# Fitting a nanobody to a Chloroflexota calcium-binding protein

A surface that mixes exposed aromatic rings with acidic side chains poses a chemical problem: a binder has to cover the nonpolar parts without stranding the charges that it shields from water. Here that surface is formed by helices and loops of a calcium-binding protein from a Chloroflexota bacterium, and the binder is a nanobody. All structures and binding effects below are computed predictions, not experimental findings.

The target, possibly one domain of the full protein: MDETRLKSLLGEAIAHCYDEEDEFWAIFSALVGRVSYPLQVRIEGEEAILVGMDGAASAPEVGVMARVQRGTEEVVVLLDNVEVVTGDPGSLAWLEVYRYWRGGGR

The starting nanobody: QVQLVESGGGLVQAGGSLRLSCAASGSIGSIFMMGWYRQAPGKQRDFLAVIFSDGGTRYADSVKGRFTISRDNAKNTAYLQMNSLKVEDTAVYYCAAVVDPAIFIRYWGQGTQVTVSS

Predicted structure:
Amino acid sequence: MDETRLKSLLGEAIAHCYDEEDEFWAIFSALVGRVSYPLQVRIEGEEAILVGMDGAASAPEVGVMARVQRGTEEVVVLLDNVEVVTGDPGSLAWLEVYRYWRGGGR
Amino acid sequence: QVQLVESGGGLVQAGGSLRLSCAASGSIGSIFMMGWYRQAPGKQRDFLAVIFSDGGTRYADSVKGRFTISRDNAKNTAYLQMNSLKVEDTAVYYCAAVVDPAIFIRYWGQGTQVTVSS
């Protein structure tokens, strides 16, 4: 996705935010609401299913924590470490927006 | 469509406690997240706490251990229990809510004044 579109999507999510912590929670909302769960992913090279985000475990100083089904158990992992295997373009776009914002993009 | 009304503000001595309430109204079902912010004169509005529909909570470092956010989903109401209040906690306290996480609209209340005297 080009940077112009990334900035447009990011701007939509954070338009009315007052500070970076506020931006984090707005982007967290977008990840919960705009990503079409479940998605097939990999964690450390192993296949798993991304089933949601975990608000209680997520924090601006940590990052977004993802809820991932691995076999019969659900684990909570840092979203930065989740590799998407397949997903619809809209879900992939919002995950890319998060990584862009995470890396200092505005 | 969605209205937030804060209550419970007032004058309190340092070391005291207050409980703020934020009631959401409108035909909205469940609310994805509710949060508390504050703004002191001449300062930016600061994040304090957030509570999610699943019960998860987060706090700003400046209030961790002193403030507790909770919610009653049946009443669409969030609460902020504020203990060990300090003069620097003096501010207008605002409630915010996000109803549908797919819609990037955060609703705000009118604010309630909290004044902590020494």

Residues are numbered sequentially along each chain, without an antibody numbering scheme. Each mutant carries one edit to the nanobody and is compared with the reference, the best design so far.

## 1. F52L

F52, in CDR2, lies against the target's W25, F28 and G55. Relative to the starting design, F52L makes the predicted interaction much stronger. Leucine keeps W25 and F28, though not G55 in this model. A smaller hydrophobic side chain probably fits against the target's rings more easily than another ring does. This mutant becomes the reference.

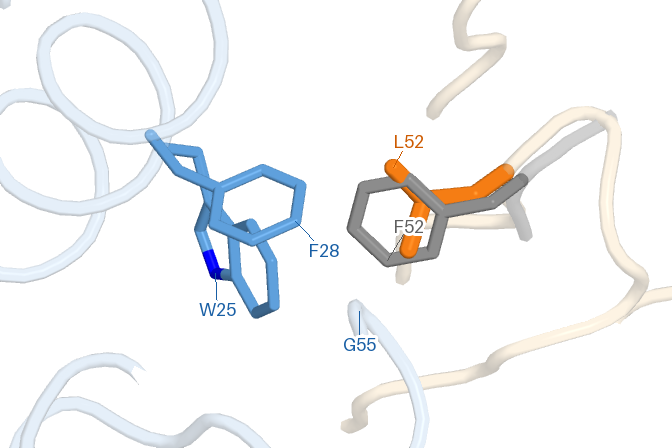
F52L beside the target's W25, F28 and G55, with the old side chain gray, the new one orange and target residues blue. The close-ups each come from a single predicted structure, whose polar contacts are dashed; the description keeps to bonds found in a majority of the models.

## 2. F32R

F32, in CDR1, covers the target's F28, S29 and V32. If F32R goes ahead, the reference is expected to be by far the better binder. The mutant has no reliable placement on the target. Arginine likely suffers from bringing a charge to a mostly nonpolar patch.

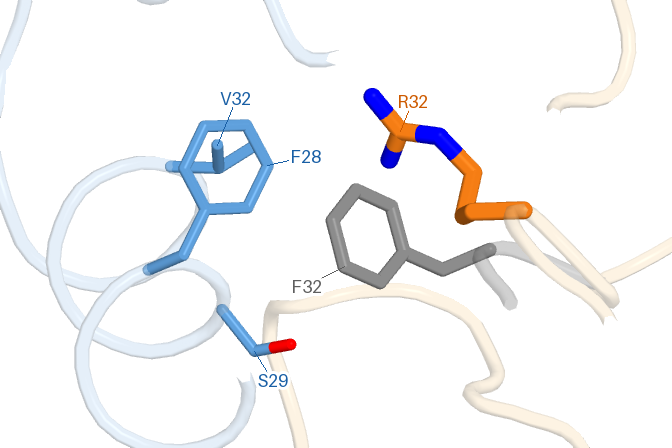
F32R with the target's F28, S29 and V32.

## 3. P101D

P101, in CDR3, rests on the target's S29, V32 and G33. P101D leaves the binder's predicted hold much looser than the reference's, and the bound arrangement becomes uncertain. Aspartate presumably removes proline's restraint on the loop while putting a carboxylate where a nonpolar ring sat.

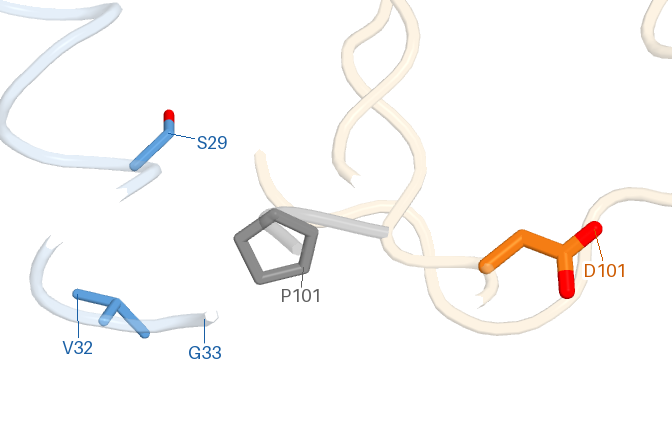
P101D, laid onto the reference pose, with the target's S29, V32 and G33.

## 4. M33V

M33, in CDR1, touches the target's W25. The M33V change seems to hurt predicted binding badly, and no dependable complex emerges. Valine is also hydrophobic, but it is short and branches near the backbone, so it may fail to reach the indole ring as flexible methionine does.

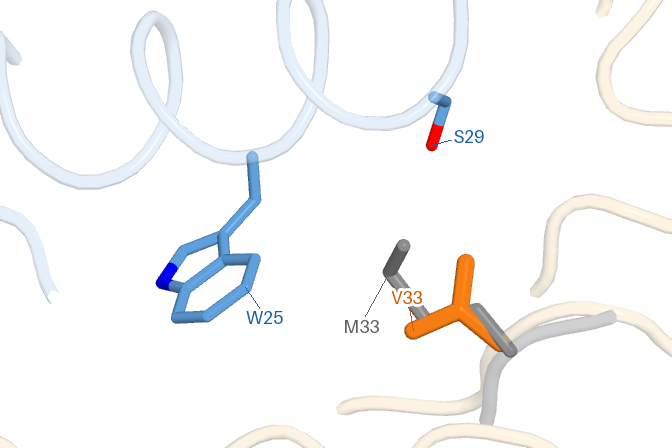
M33V with the target's W25 and S29.

## 5. F104W

F104, in CDR3, nestles among the target's E12, A13, A30, R34 and W94. Relative to the reference, F104W makes the predicted interaction weaker. Tryptophan lies against the target's A26 and S29 instead, and the binder's R106 loses its hydrogen bond to the backbone of target H16. The larger ring appears too bulky for the original pocket.

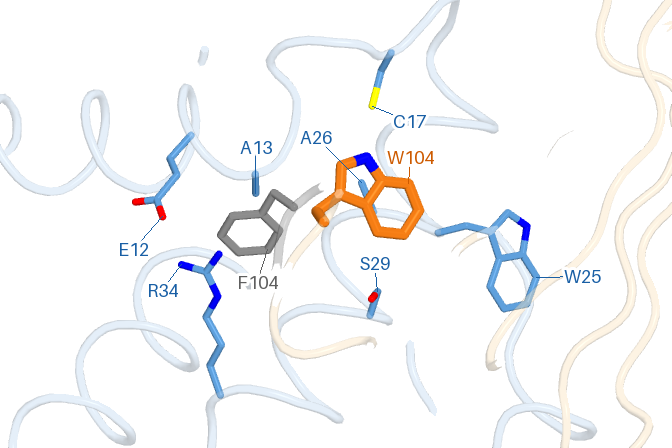
F104W with the target's E12, A13, C17, W25, A26, S29 and R34.

## 6. F32L

This edit puts leucine in place of the CDR1 ring that meets the target's F28, S29 and V32. With F32L in place, the reference is predicted to remain much the better binder. How the mutant would sit is unclear. Leucine is uncharged and nonpolar, which suggests that the patch also needs phenylalanine's broad, flat face.

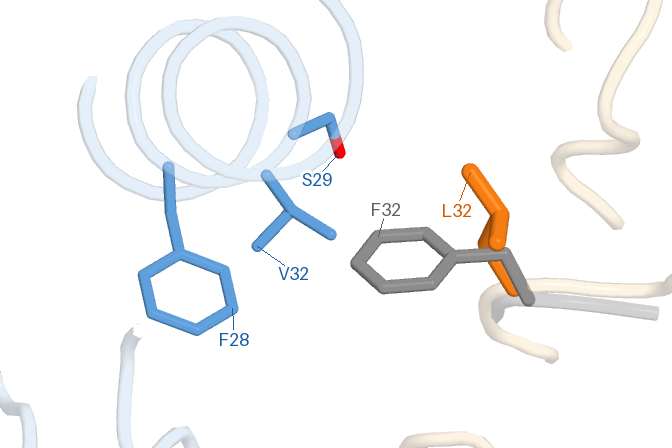
F32L, laid onto the reference pose, with the target's F28, S29 and V32.

## 7. R106S

R106, in CDR3, forms a salt bridge with the target's D22 and a hydrogen bond to the backbone of its H16. R106S leaves the modelled hold far looser than the reference's, with no trustworthy binding geometry. Serine probably lacks both the charge and the reach to replace these links.

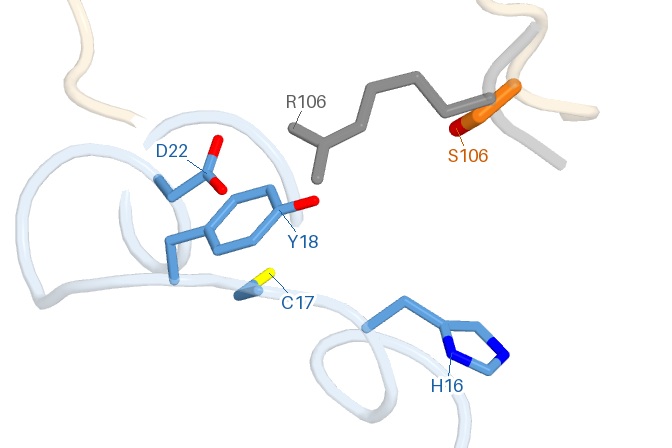
R106S, laid onto the reference pose, with the target's H16, C17, Y18 and D22.

## 8. D54N

The binder's D54, in CDR2, sits near a like charge on the target, which happens also to be D54. The D54N change seems to hurt predicted binding severely, and the mutant cannot be placed with confidence. Removing a repulsion would ordinarily help, so this contact does not explain the result. Aspartate may instead support the shape of CDR2.

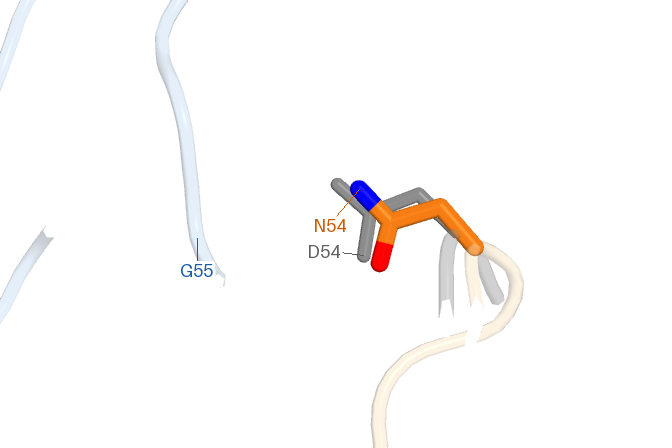
D54N with the target's G55.

## 9. R58P

In the reference, R58 of CDR2 forms salt bridges with the target's E21 and E61 and lies along its W25 and A59. Relative to the reference, R58P makes the predicted interaction neither stronger nor weaker. Proline keeps only W25. The binder's F47 gains contact with W25, while its L52 loses target F28. The salt bridges apparently add little on balance, perhaps because they are exposed to water. The edit is not carried forward.

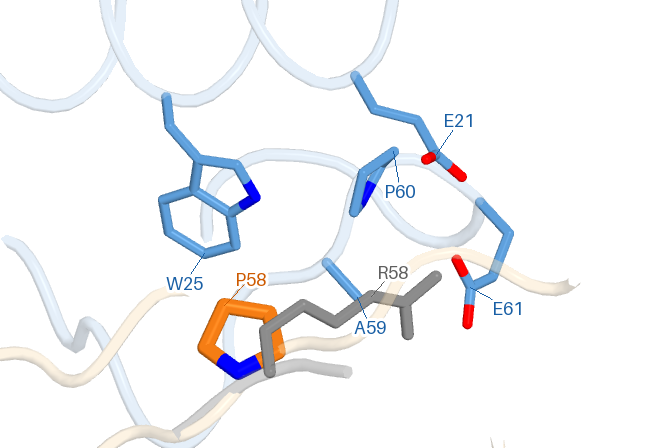
R58P with the target's E21, W25, A59, P60 and E61.

## 10. A102P

A102, in CDR3, touches the target's G33 and makes a backbone hydrogen bond to its R34. If A102P goes ahead, the reference is expected to bind far better. The model finds no convincing position for the mutant. Proline has no amide hydrogen and restricts the backbone, either of which could break that bond.

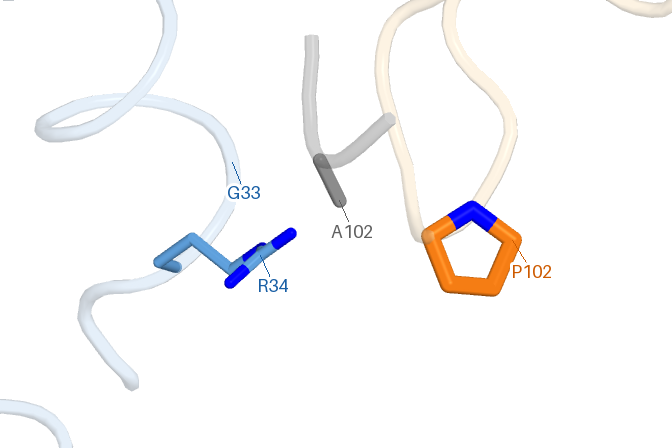
A102P, laid onto the reference pose, with the target's G33 and R34.

## 11. R106V

Valine replaces the CDR3 arginine that links to the target's D22 and the backbone of its H16. R106V leaves the predicted hold much looser than the reference's, and the orientation on the target is unresolved. A short hydrocarbon side chain can make neither polar link, which likely accounts for the loss.

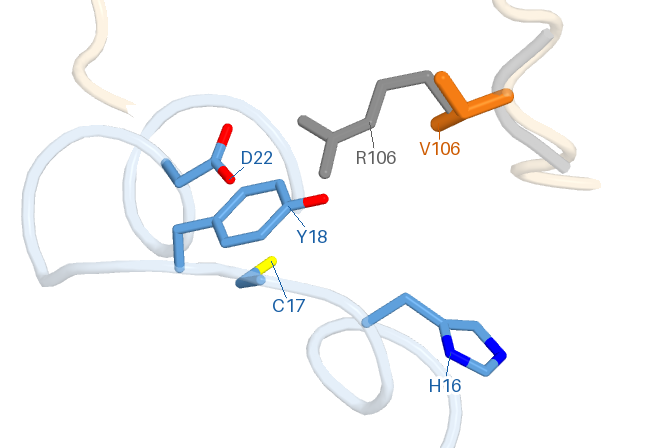
R106V, laid onto the reference pose, with the target's H16, C17, Y18 and D22.

## 12. G56Y

G56, in CDR2, only grazes the target's A56. The G56Y change seems to hurt greatly in the prediction. Tyrosine does reach the target's G55 and A56, but binder L52 loses target W25, binder P101 loses target V32, and the two D54 residues move apart. The added bulk probably wedges the nanobody away from more valuable contacts.

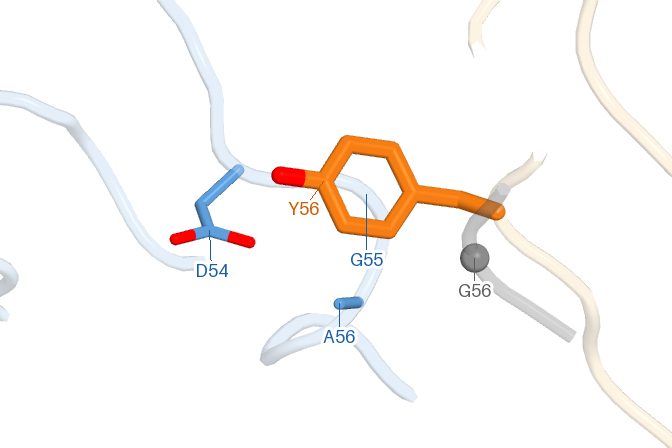
G56Y with the target's D54, G55 and A56.

## 13. F32Y

This edit adds a hydroxyl to the CDR1 ring lying on the target's F28, S29 and V32. Relative to the reference, F32Y makes the computed interaction far weaker, and no well-defined complex results. The patch may offer the hydroxyl neither room nor a partner. Taken with the arginine and leucine mutants, this suggests a close fit to phenylalanine itself.

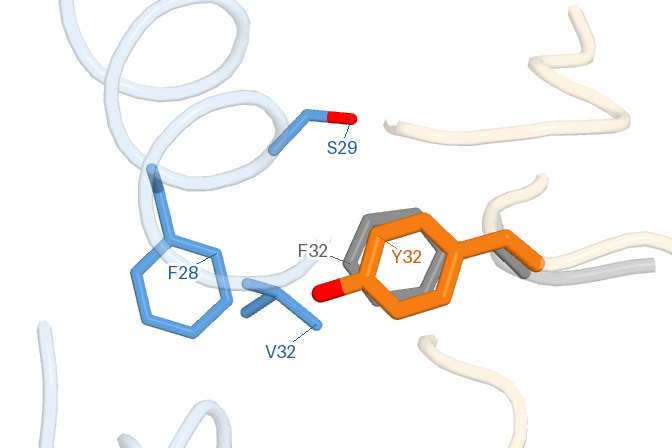
F32Y with the target's F28, S29 and V32.

## 14. A102L

Leucine enlarges the CDR3 alanine that touches the target's G33 and bonds through its backbone to target R34. With A102L in place, the reference is predicted to be the better binder. Both interactions survive, and binder R58 gains target P60. However, binder P101 loses target G33, and binder F104 trades the target's E12 and A13 for A26 and S29. The extra bulk seems to shift the loop and partly unseat F104.

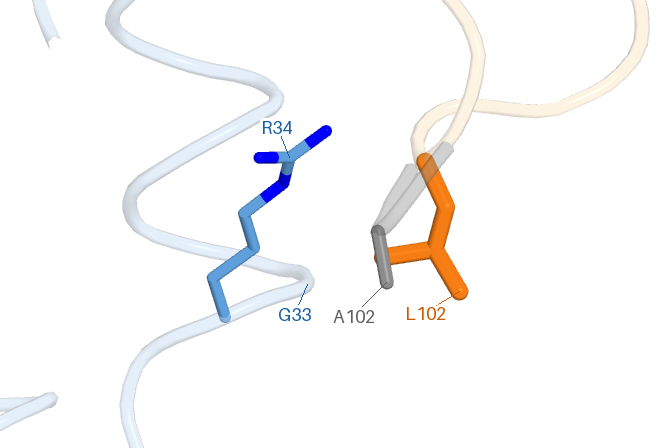
A102L with the target's G33 and R34.

## 15. F104V

Valine replaces the CDR3 ring held among the target's E12, A13, A30, R34 and W94. F104V leaves the predicted hold far looser than the reference's, without a credible bound position. Valine is probably too short to fill the pocket.

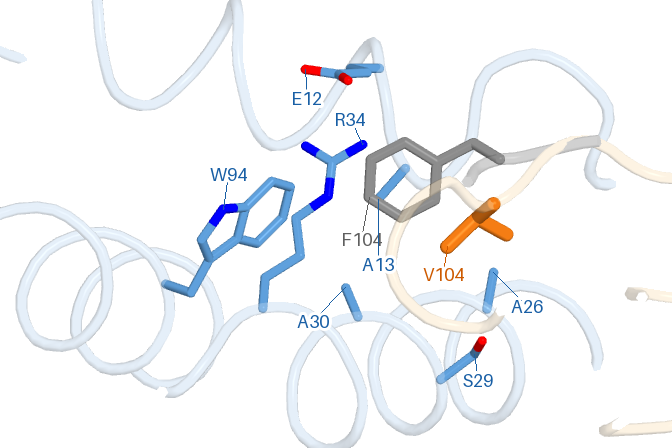
F104V with the target's E12, A13, A26, S29, A30, R34 and W94.

## 16. R106H

Histidine takes over from the CDR3 arginine that bridges the target's D22 and H16 backbone. The R106H change seems to hurt predicted binding sharply, and the docking becomes unreliable. Histidine can form hydrogen bonds, but it is shorter and mostly neutral, so it likely cannot serve both partners as arginine does.

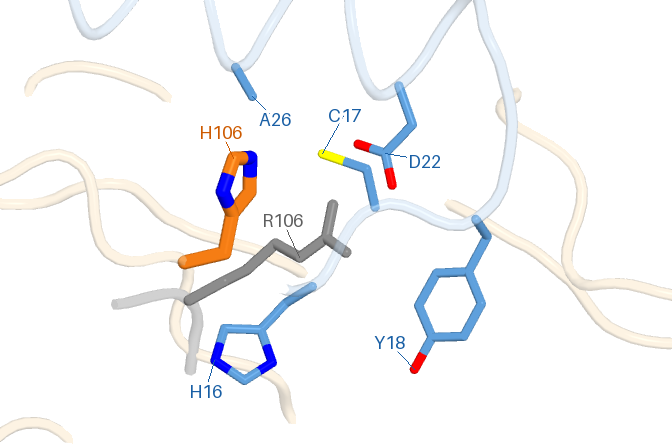
R106H with the target's H16, C17, Y18, D22 and A26.

## 17. R58H

Here histidine replaces the CDR2 arginine that pairs with the target's E21 and E61 and touches its W25 and A59. Relative to the reference, R58H makes the predicted interaction much stronger. Histidine hydrogen-bonds to the target's E21 and lies against its W25 and P60, while binder F47 gains W25.

Proline brought the same F47 contact with no net benefit, so that alone is an unlikely explanation. Histidine's advantage may be that it offers both a compact ring and a polar link. This mutant, which also carries F52L, becomes the reference.

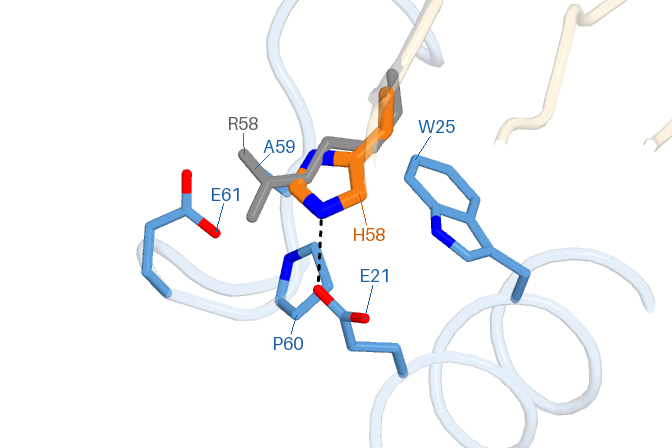
R58H with the target's E21, W25, A59, P60 and E61.

## 18. F104Y

In the new reference, F104 of CDR3 still sits among the target's E12, A13, A30, R34 and W94. If F104Y goes ahead, the reference is expected to be the better binder. Tyrosine moves over to the target's W25, A26 and S29, and binder P101 gains a backbone hydrogen bond to target S29. As with tryptophan, the enlarged ring seems not to fit the pocket, and the new contacts do not compensate.

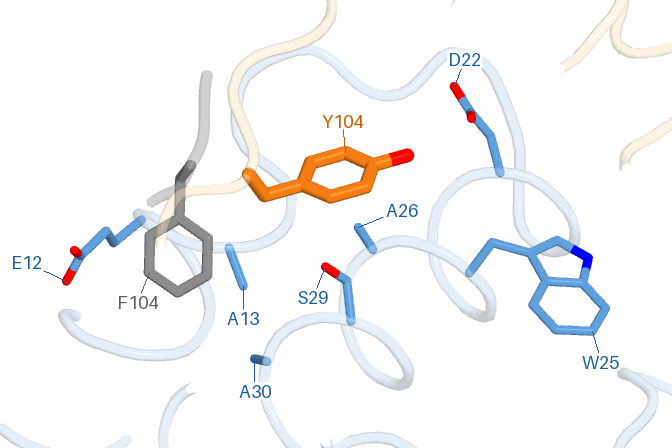
F104Y with the target's E12, A13, D22, W25, A26, S29 and A30.

## 19. F104R

Arginine replaces the same CDR3 ring, whose target neighbours include the charged E12 and R34. F104R leaves the predicted hold much looser than the reference's. Arginine keeps the target's E12, A30 and W94 and forms a salt bridge with E12, but it also comes close to the like charge of R34. Binder F47 gains a backbone hydrogen bond to target D19. Repulsion and the loss of the ring probably outweigh these gains.

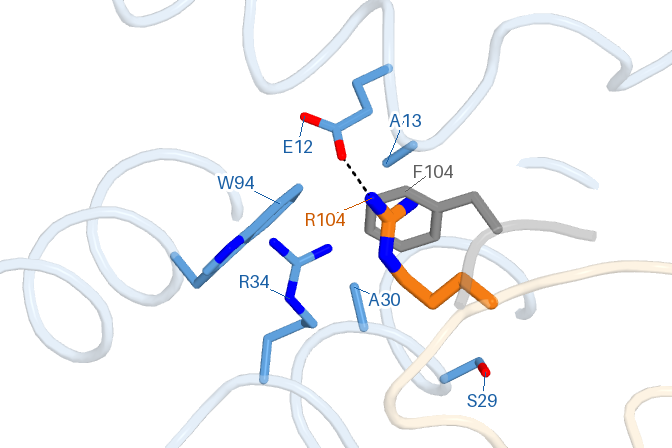
F104R with the target's E12, A13, S29, A30, R34 and W94.

## The final design

The best design is mutant 17, carrying F52L and R58H. Its interface is modelled with confidence, and it is predicted to bind far better than the starting nanobody.

Final sequence: QVQLVESGGGLVQAGGSLRLSCAASGSIGSIFMMGWYRQAPGKQRDFLAVILSDGGTHYADSVKGRFTISRDNAKNTAYLQMNSLKVEDTAVYYCAAVVDPAIFIRYWGQGTQVTVSS

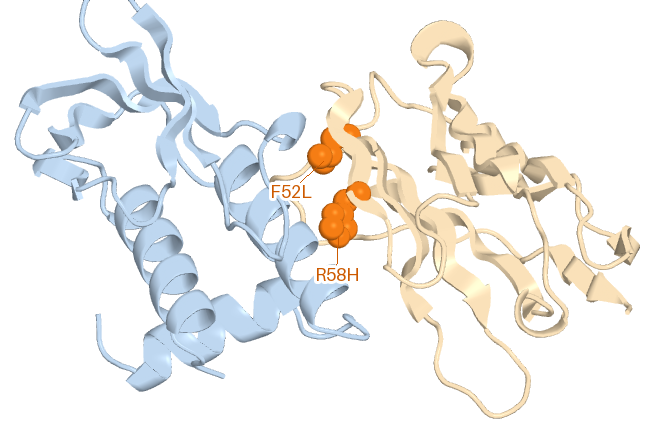
The whole final complex, with the target pale blue, the binder pale orange and the side chains that differ from the start as orange spheres.

## What this target wants from a binder

The predictions favor compact contacts around the target's W25, which the binder surrounds with M33, F47, V50, L52 and H58. Leucine is preferred to phenylalanine at 52, methionine to valine at 33, and histidine, with its bond to target E21, to arginine or proline at 58. Nearby, they favor keeping the binder's G56 and D54. In the final model, that aspartate hydrogen-bonds to the backbone of the target's G55 and A56 despite the neighbouring like charge.

They also favor phenylalanine at binder position 32, over the target's F28 and V32, and at 104, in the pocket by the target's A30 and W94. CDR3 does best with proline at 101, a small residue with a free backbone amide at 102, and arginine at 106 to reach the target's D22 and H16 backbone. Framework residues Y37, on target D22, and R45 and W108, on target Y18, complete the interface but are untested.

The predictions argue against resizing either phenylalanine, adding charge at 32, 101 or 104, shortening R106, or adding bulk at 56 or 102. On this surface, a new contact or salt bridge is seldom expected to repay the loss of a close fit.